The target is a type II toxin-antitoxin system RelE/ParE family toxin.

Target sequence: MRTIVFTPDAHDDIDTAHHWYEQRRAGLGATFESAIEAALAQVQRAPERLPLTVEPFRRVAVRRFPHHIYYRFDAQRIVVLLVFRTAQDPAKALGRLSAH

Starting nanobody, numbered sequentially along the chain: QVQLVESGGGLVQPGRSLRLSCAASGYKGRILFDAWYRQAPGKQRELVASILFLGTAAYADSVKGRFTISRDNGKNTVYLQMNSLKPEDTAVYYCNVGIEDYWGQGTQVTVSS

Structure prediction before any mutation:
Amino acid sequence: MRTIVFTPDAHDDIDTAHHWYEQRRAGLGATFESAIEAALAQVQRAPERLPLTVEPFRRVAVRRFPHHIYYRFDAQRIVVLLVFRTAQDPAKALGRLSAH
Amino acid sequence: QVQLVESGGGLVQPGRSLRLSCAASGYKGRILFDAWYRQAPGKQRELVASILFLGTAAYADSVKGRFTISRDNGKNTVYLQMNSLKPEDTAVYYCNVGIEDYWGQGTQVTVSS
Repeated sequence: MRTIVFTPDAHDDIDTAHHWYEQRRAGLGATFESAIEAALAQVQRAPERLPLTVEPFRRVAVRRFPHHIYYRFDAQRIVVLLVFRTAQDPAKALGRLSAH
Repeated sequence: QVQLVESGGGLVQPGRSLRLSCAASGYKGRILFDAWYRQAPGKQRELVASILFLGTAAYADSVKGRFTISRDNGKNTVYLQMNSLKPEDTAVYYCNVGIEDYWGQGTQVTVSS
């Protein structure tokens, strides 16, 4: 069983998205975070089965929301690097990942 | 600054129960992941139980069915209910909130006749 660690960027991404969804509708931020939890449980079960973005970075879709979770892993840990909207420029995602 | 304070450890006989607490302060935003680790003398620290913000929990095989992790979001506190304790559960127990290198001082659990 691997531990999950969030970078400050990933934390900020989740908080920003949560606030945005809550401003649209009360409770939608909680629904978004439930989808985040389901995606992270999927990663924790089999982190190697999800698509590579650029080695060693992988991603998982957040079901029903326009977001991907970007992560890397080793034998002990899953490190969540970004939670990024799918409509954003892919070069922005790669730029943020390279800082990691 | 993030601060973590573990409590609830002690000396108990086999078969007894303990409840550990981890109080967190100094966070910006919400805690998304909480975990309990333990370290026995001469061994590496191991993950015992983890819980995500909305309650999705995972357990090490050695504690499944005996230990339950839970959290109180209103108090920023995570708990580990440890039932049917065994001598091999003897360790210092640490909590972590999914941020690298933030660890509390730990709380000693000793299970012995």

All structures and outcomes here came from computation, and none was measured in an assay.

The first step was L54Y in CDR2, and predicted binding went up sharply. The leucine had rested against target S34 and E37. The tyrosine instead reached target H18, G29, A30 and E33, and its backbone hydrogen bond moved from E37 to E33 as the pose shifted. The larger side chain probably helped by covering more of this helical surface. This variant became the parent.

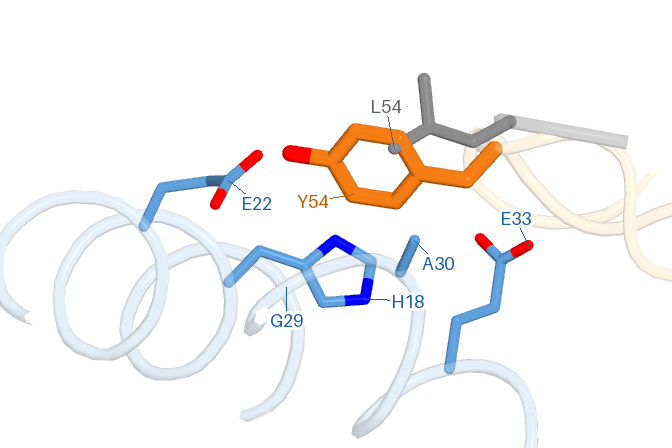
L54Y near target H18, A30 and E33, with the old binder laid onto the new pose (old side chain gray, new one orange, target residues blue). Throughout, dashed lines are the polar contacts of just the one model drawn; the text goes by what most predictions agree on, which may be fewer bonds.

Against that parent, Y27K/L52I/Y54T lost heavily on predicted affinity. Binder Y27 had hydrogen-bonded to target H11, L52 had lain against target E33 and E37, and Y54 had supplied the broad contact just gained. The variant could not be placed reliably, so the blame could not be divided.

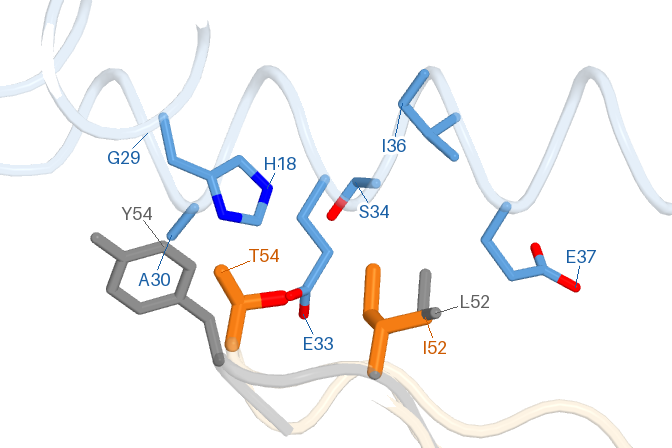
Y54T and L52I laid onto the parent's pose, near target A30, E33 and E37.

F33Y, in CDR1, was also expected to bind far more weakly than the parent. Either ring sat against target strand residues I4 and F6. Elsewhere, binder L47 lost a backbone hydrogen bond to target M1, while Y54 gained a hydrogen bond to target H18 and left target G29. These small changes did not clearly explain so large a drop.

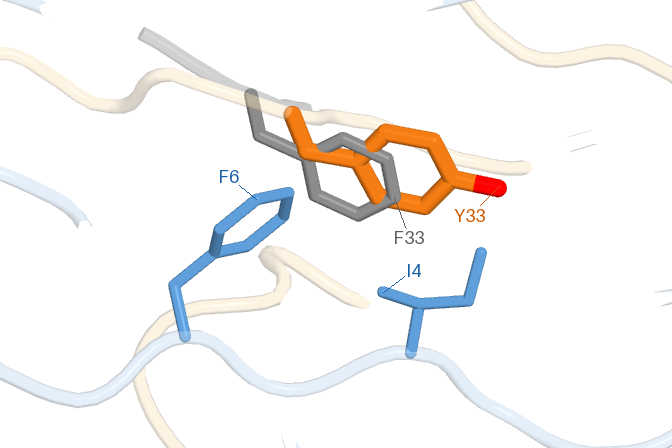
F33Y beside target I4 and F6.

G55I, placed in the parent's CDR2, seemed strongly unfavorable to predicted binding. The glycine backbone had hydrogen-bonded to target E33, and with isoleucine no dependable binding mode emerged. Glycine allows backbone angles that a beta-branched residue resists, so the loop may have needed that freedom, or simply the space.

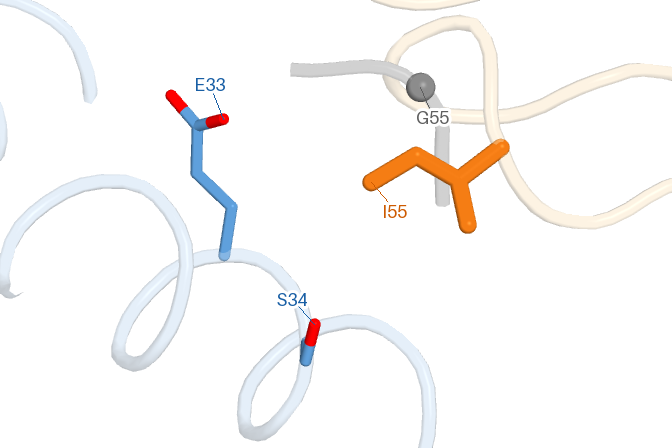
G55I beside target E33 and S34.

Once R30Y/L32T was introduced, the nanobody became a much weaker binder in the model. Its R30 had made a salt bridge with target D15 and a backbone hydrogen bond to H11, while L32 had nestled against target H11, I14 and D15. The variant's position was uncertain. Losing a charge pair and a hydrophobic contact together plausibly loosened CDR1's hold on this helix.

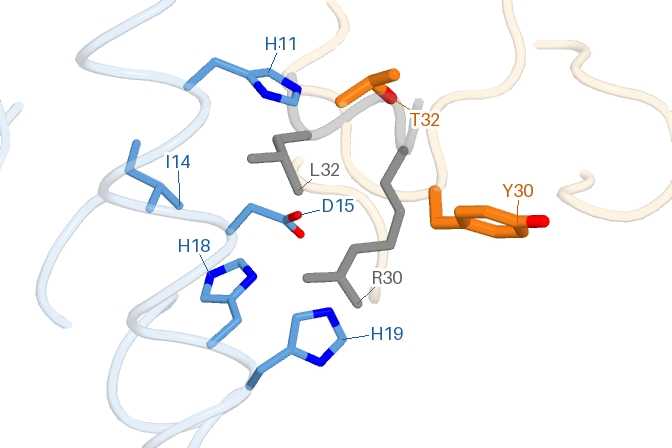
R30Y and L32T laid onto the parent's pose, near target H11, I14 and D15.

For F33I/Y54L/A58N, the computed call was much weaker binding. Binder I33 still touched target I4 and F6, but L54 returned to target S34 and E37, and residue 58 traded target E37 for M1. The pose shifted, with binder R30 switching from target D15 to E33. Undoing the first mutation was a likely contributor, although this step did not isolate it.

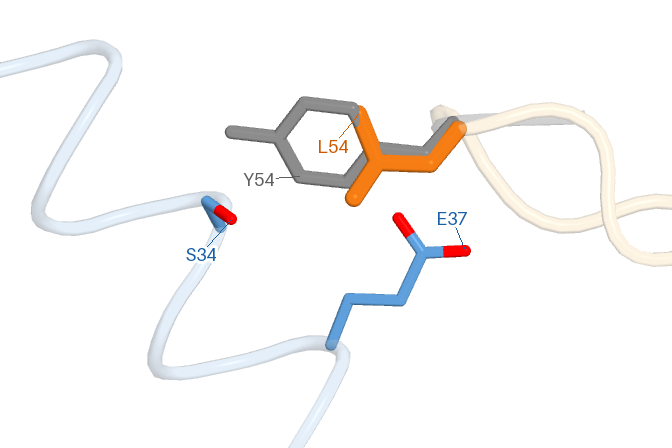
Y54L near target S34 and E37, with the old binder laid onto the new pose.

With G29R/F33Y/D34S, predicted binding went up. Binder G29 had made no consistent contact, whereas the arginine lay along target P8 and H11 and formed a salt bridge with D12. Binder Y33 kept target I4 and F6 and added a hydrogen bond to T3. Residue 34 had no lasting contact in either form. The pose shifted, and binder R30 gained a salt bridge with target E33.

F33Y had done badly alone, so either its effect depended on its neighbors or the other mutations outweighed it. All three were carried into the new parent.

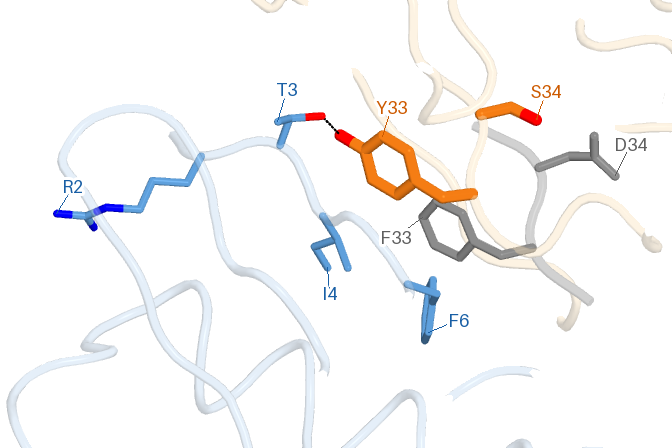
F33Y and D34S near target T3, I4 and F6.

Against this parent, G55H/T56G lost by a wide margin on modelled affinity. Binder residue 55 only grazed target E37, before and after. T56, however, had held that glutamate through backbone and side-chain hydrogen bonds as well as packing, and glycine kept only the backbone bond. Binder F53 also lost its backbone bond to E37. A weaker grip on the carboxylate was a plausible cause, though replacing G55 may have hurt too.

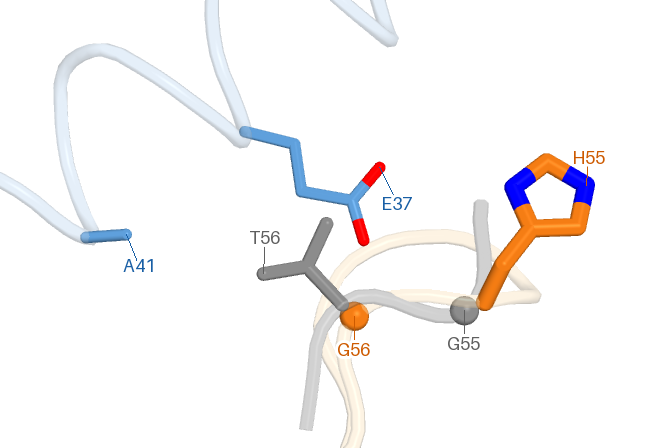
T56G and G55H near target E37 and A41.

The L32V/Y33Q/Y54E variant was predicted to bind far more weakly than the parent. Binder V32 kept target F6 but exchanged H11 for E37, and Q33 retained only I4 on the target strand. E54 made no stable contact, perhaps repelled by target E33 and E37. The pose moved, and binder R29 lost its salt bridge with target D12.

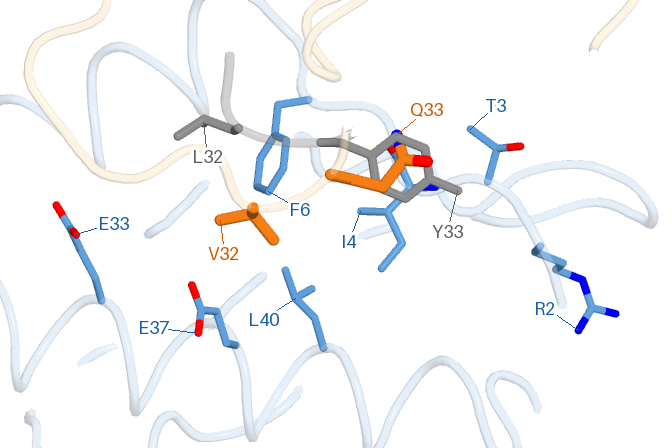
Y33Q and L32V near target T3, I4, F6 and E37.

Y54T on its own appeared strongly unfavorable to computed binding. The threonine still touched target E33 and E37 and even added a hydrogen bond to E37, but it no longer reached A30. Binder L52 also lost target L40, and T56 lost its backbone bond to E37. Reach at position 54 apparently mattered more than an extra polar contact.

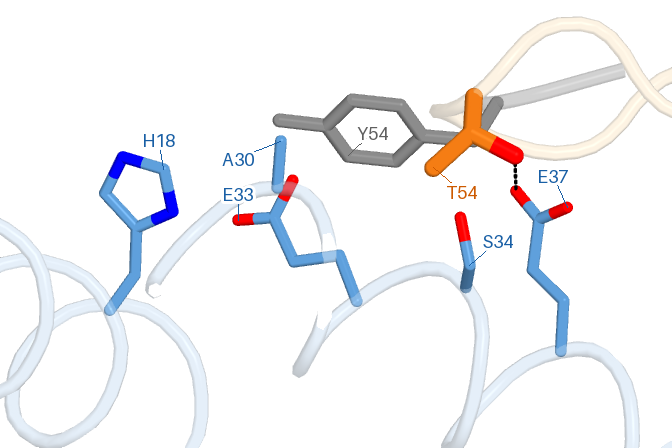
Y54T near target A30, E33 and E37.

Once R29Q was introduced, the nanobody became a weaker binder by prediction. The glutamine stayed against target H11 but lost both P8 and the salt bridge with D12. This single mutation suggested that arginine's charge and length had supplied at least part of the gain from G29R/F33Y/D34S.

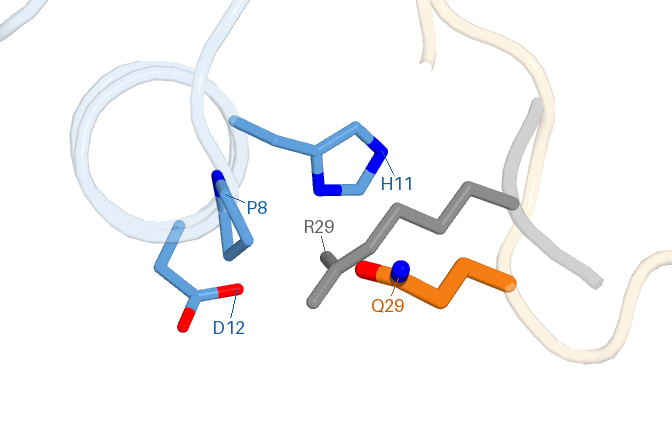
R29Q near target P8, H11 and D12.

For Y59R, the call was essentially unchanged predicted binding, and the parent was kept. Both side chains only brushed target M1, so this edge of CDR2 probably had little to contribute either way.

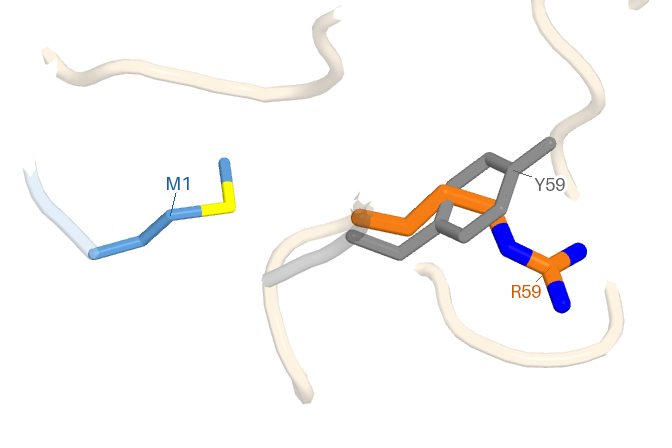
Y59R beside target M1.

With F53R/I99D, modelled binding went up. Binder residue 53 made the same backbone hydrogen bond to target E37 as before, and residue 99, in CDR3, had no persistent contact in either form. Binder Y33 actually lost its hydrogen bond to target T3, and L47 lost contact with T3. The contacts did not explain the gain. Arginine might suit the acidic surroundings, but neither mutation was tested alone. Both went into the new parent.

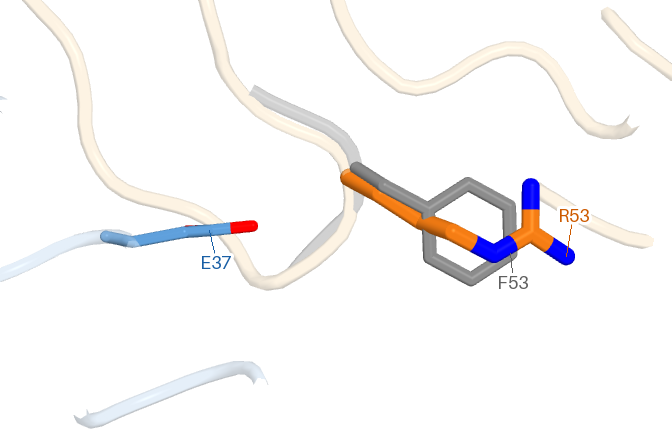
F53R beside target E37.

Against that parent, R30Y/T56L lost heavily on predicted affinity. Binder R30 had formed salt bridges with target D15 and E33, and tyrosine offered only a backbone hydrogen bond to H11. L56 touched target E37 and A41 and kept its backbone bond, but had no hydroxyl for the carboxylate. A new salt bridge from binder R53 to target E33 evidently did not make up for these changes.

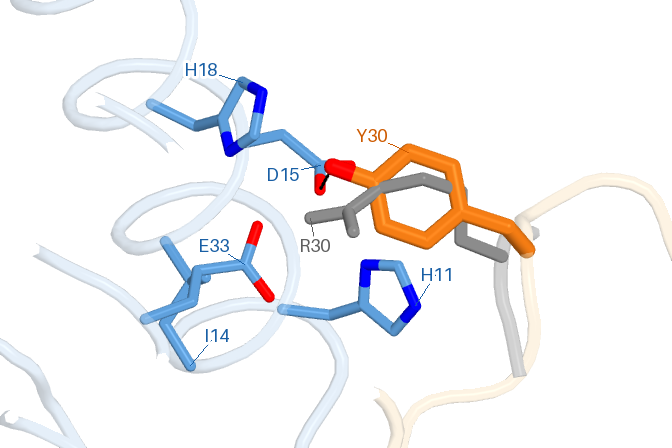
R30Y near target H11, D15 and E33.

The Y54M variant was expected to bind about as well as the parent, which stayed in place. Methionine preserved the contacts with target A30, E33 and E37, including the backbone hydrogen bond, and added S34. An aromatic ring therefore seemed unnecessary. Tyrosine and methionine both reached A30, which leucine and threonine had not.

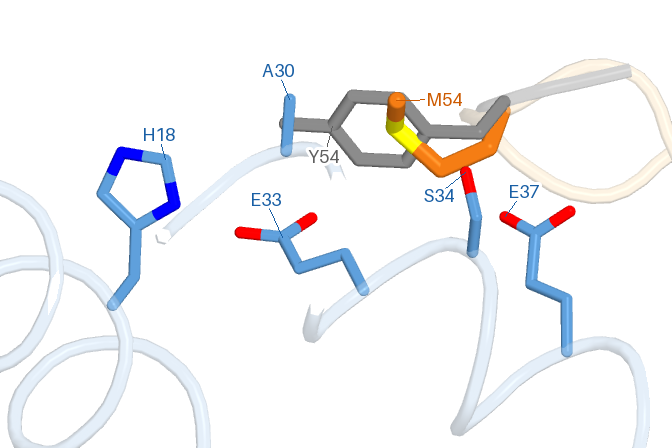
Y54M near target A30, E33, S34 and E37.

L52F seemed inconsequential for predicted binding and was not kept. Phenylalanine occupied the same patch as leucine, formed by target I4, F6, E37 and L40. Binder L32 picked up target I14 and Y33 gained a hydrogen bond to target Q44, while R29 lost target P8. This mostly hydrophobic site apparently accepted either side chain.

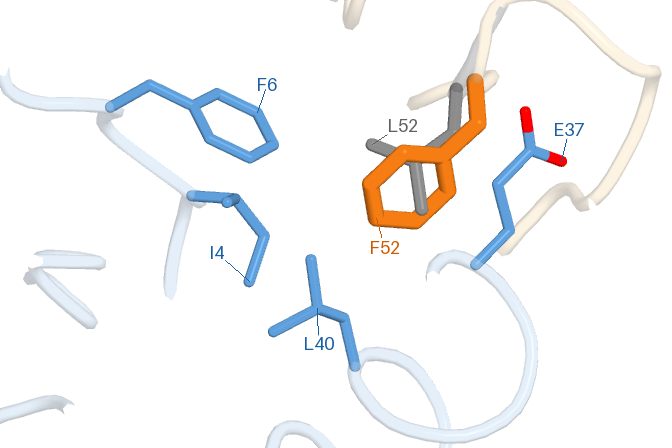
L52F among target I4, F6, E37 and L40.

Once L52H/G55R was introduced, the nanobody became a far weaker binder in the model. Binder H52 left the hydrophobic patch and only skimmed target E33 and E37. In a different pose, R55 lay against target F6 and I14 and formed salt bridges with D15 and E33, the parent's partners for R30. The new charge pairs presumably could not repay the loss of the original fit.

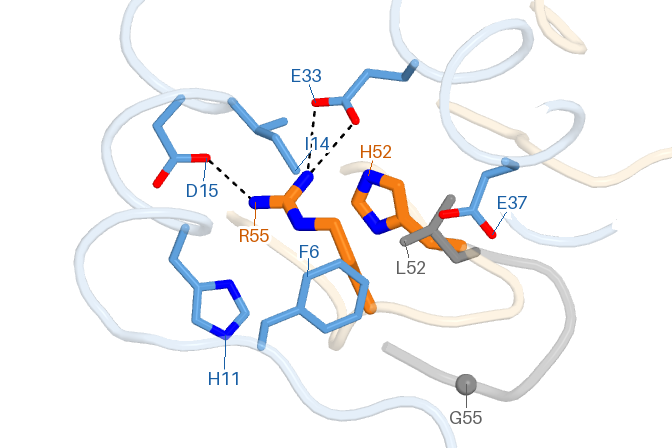
G55R and L52H near target F6, D15, E33 and E37, with the old binder laid onto the new pose.

For L32I/Y33F/Y54L, the computed call was much weaker binding. Binder I32 traded target H11 for I14, F33 lost target F6, and L54 settled on target S34 and E37 without reaching A30. The unchanged L52 also lost target I4 and F6. These conservative-looking mutations seemed to erode the hydrophobic center together, with no single culprit identified.

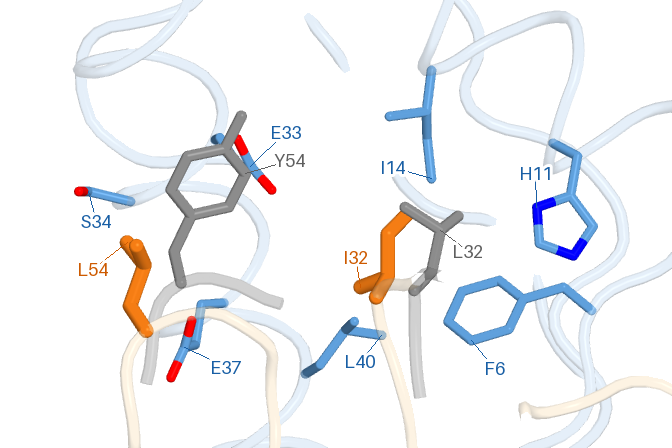
Y54L and L32I near target F6, I14, S34 and E37.

The best design overall was the parent established by F53R/I99D, carrying G29R/F33Y/D34S/F53R/L54Y/I99D relative to the start. It was predicted to bind far better than the starting nanobody, with a confidently modelled interface.

Final sequence: QVQLVESGGGLVQPGRSLRLSCAASGYKRRILYSAWYRQAPGKQRELVASILRYGTAAYADSVKGRFTISRDNGKNTVYLQMNSLKPEDTAVYYCNVGDEDYWGQGTQVTVSS

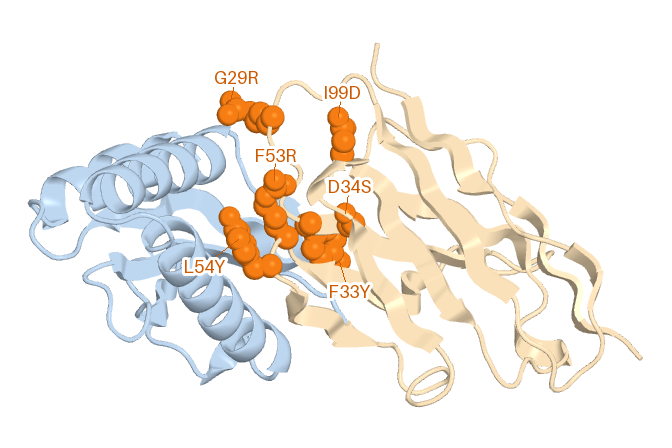
The whole final complex, with the target pale blue, the binder pale orange and side chains that differ from the start shown as orange spheres.

For this target, the predictions favored a hydrophobic center flanked by partners for its acidic residues. Binder L32, Y33 and L52 converged on target F6, with Y33 and L52 also covering I4. Position 52 accepted leucine or phenylalanine, while tyrosine at 33 was favored only in combination with other mutations. Position 54 did best with a long, uncharged side chain that reached target A30, either tyrosine or methionine.

Around that center, the predictions favored arginine at binder 29 for target D12 and at 30 for target D15 and E33. Target E37 was held by the CDR2 backbone from 53 to 56 and by the T56 side chain. Framework Y37 hydrogen-bonded to target T3 and CDR3 E100 paired with target R77, though neither was tested by mutation.

The predictions argued against replacing binder G55, shortening residue 54 or removing the charge at 29. Variants that put polar residues at 32 or 52, glutamine at 33 or glutamate at 54, or that replaced R30 or T56, also fared badly, but always alongside other mutations, so those warnings are less certain.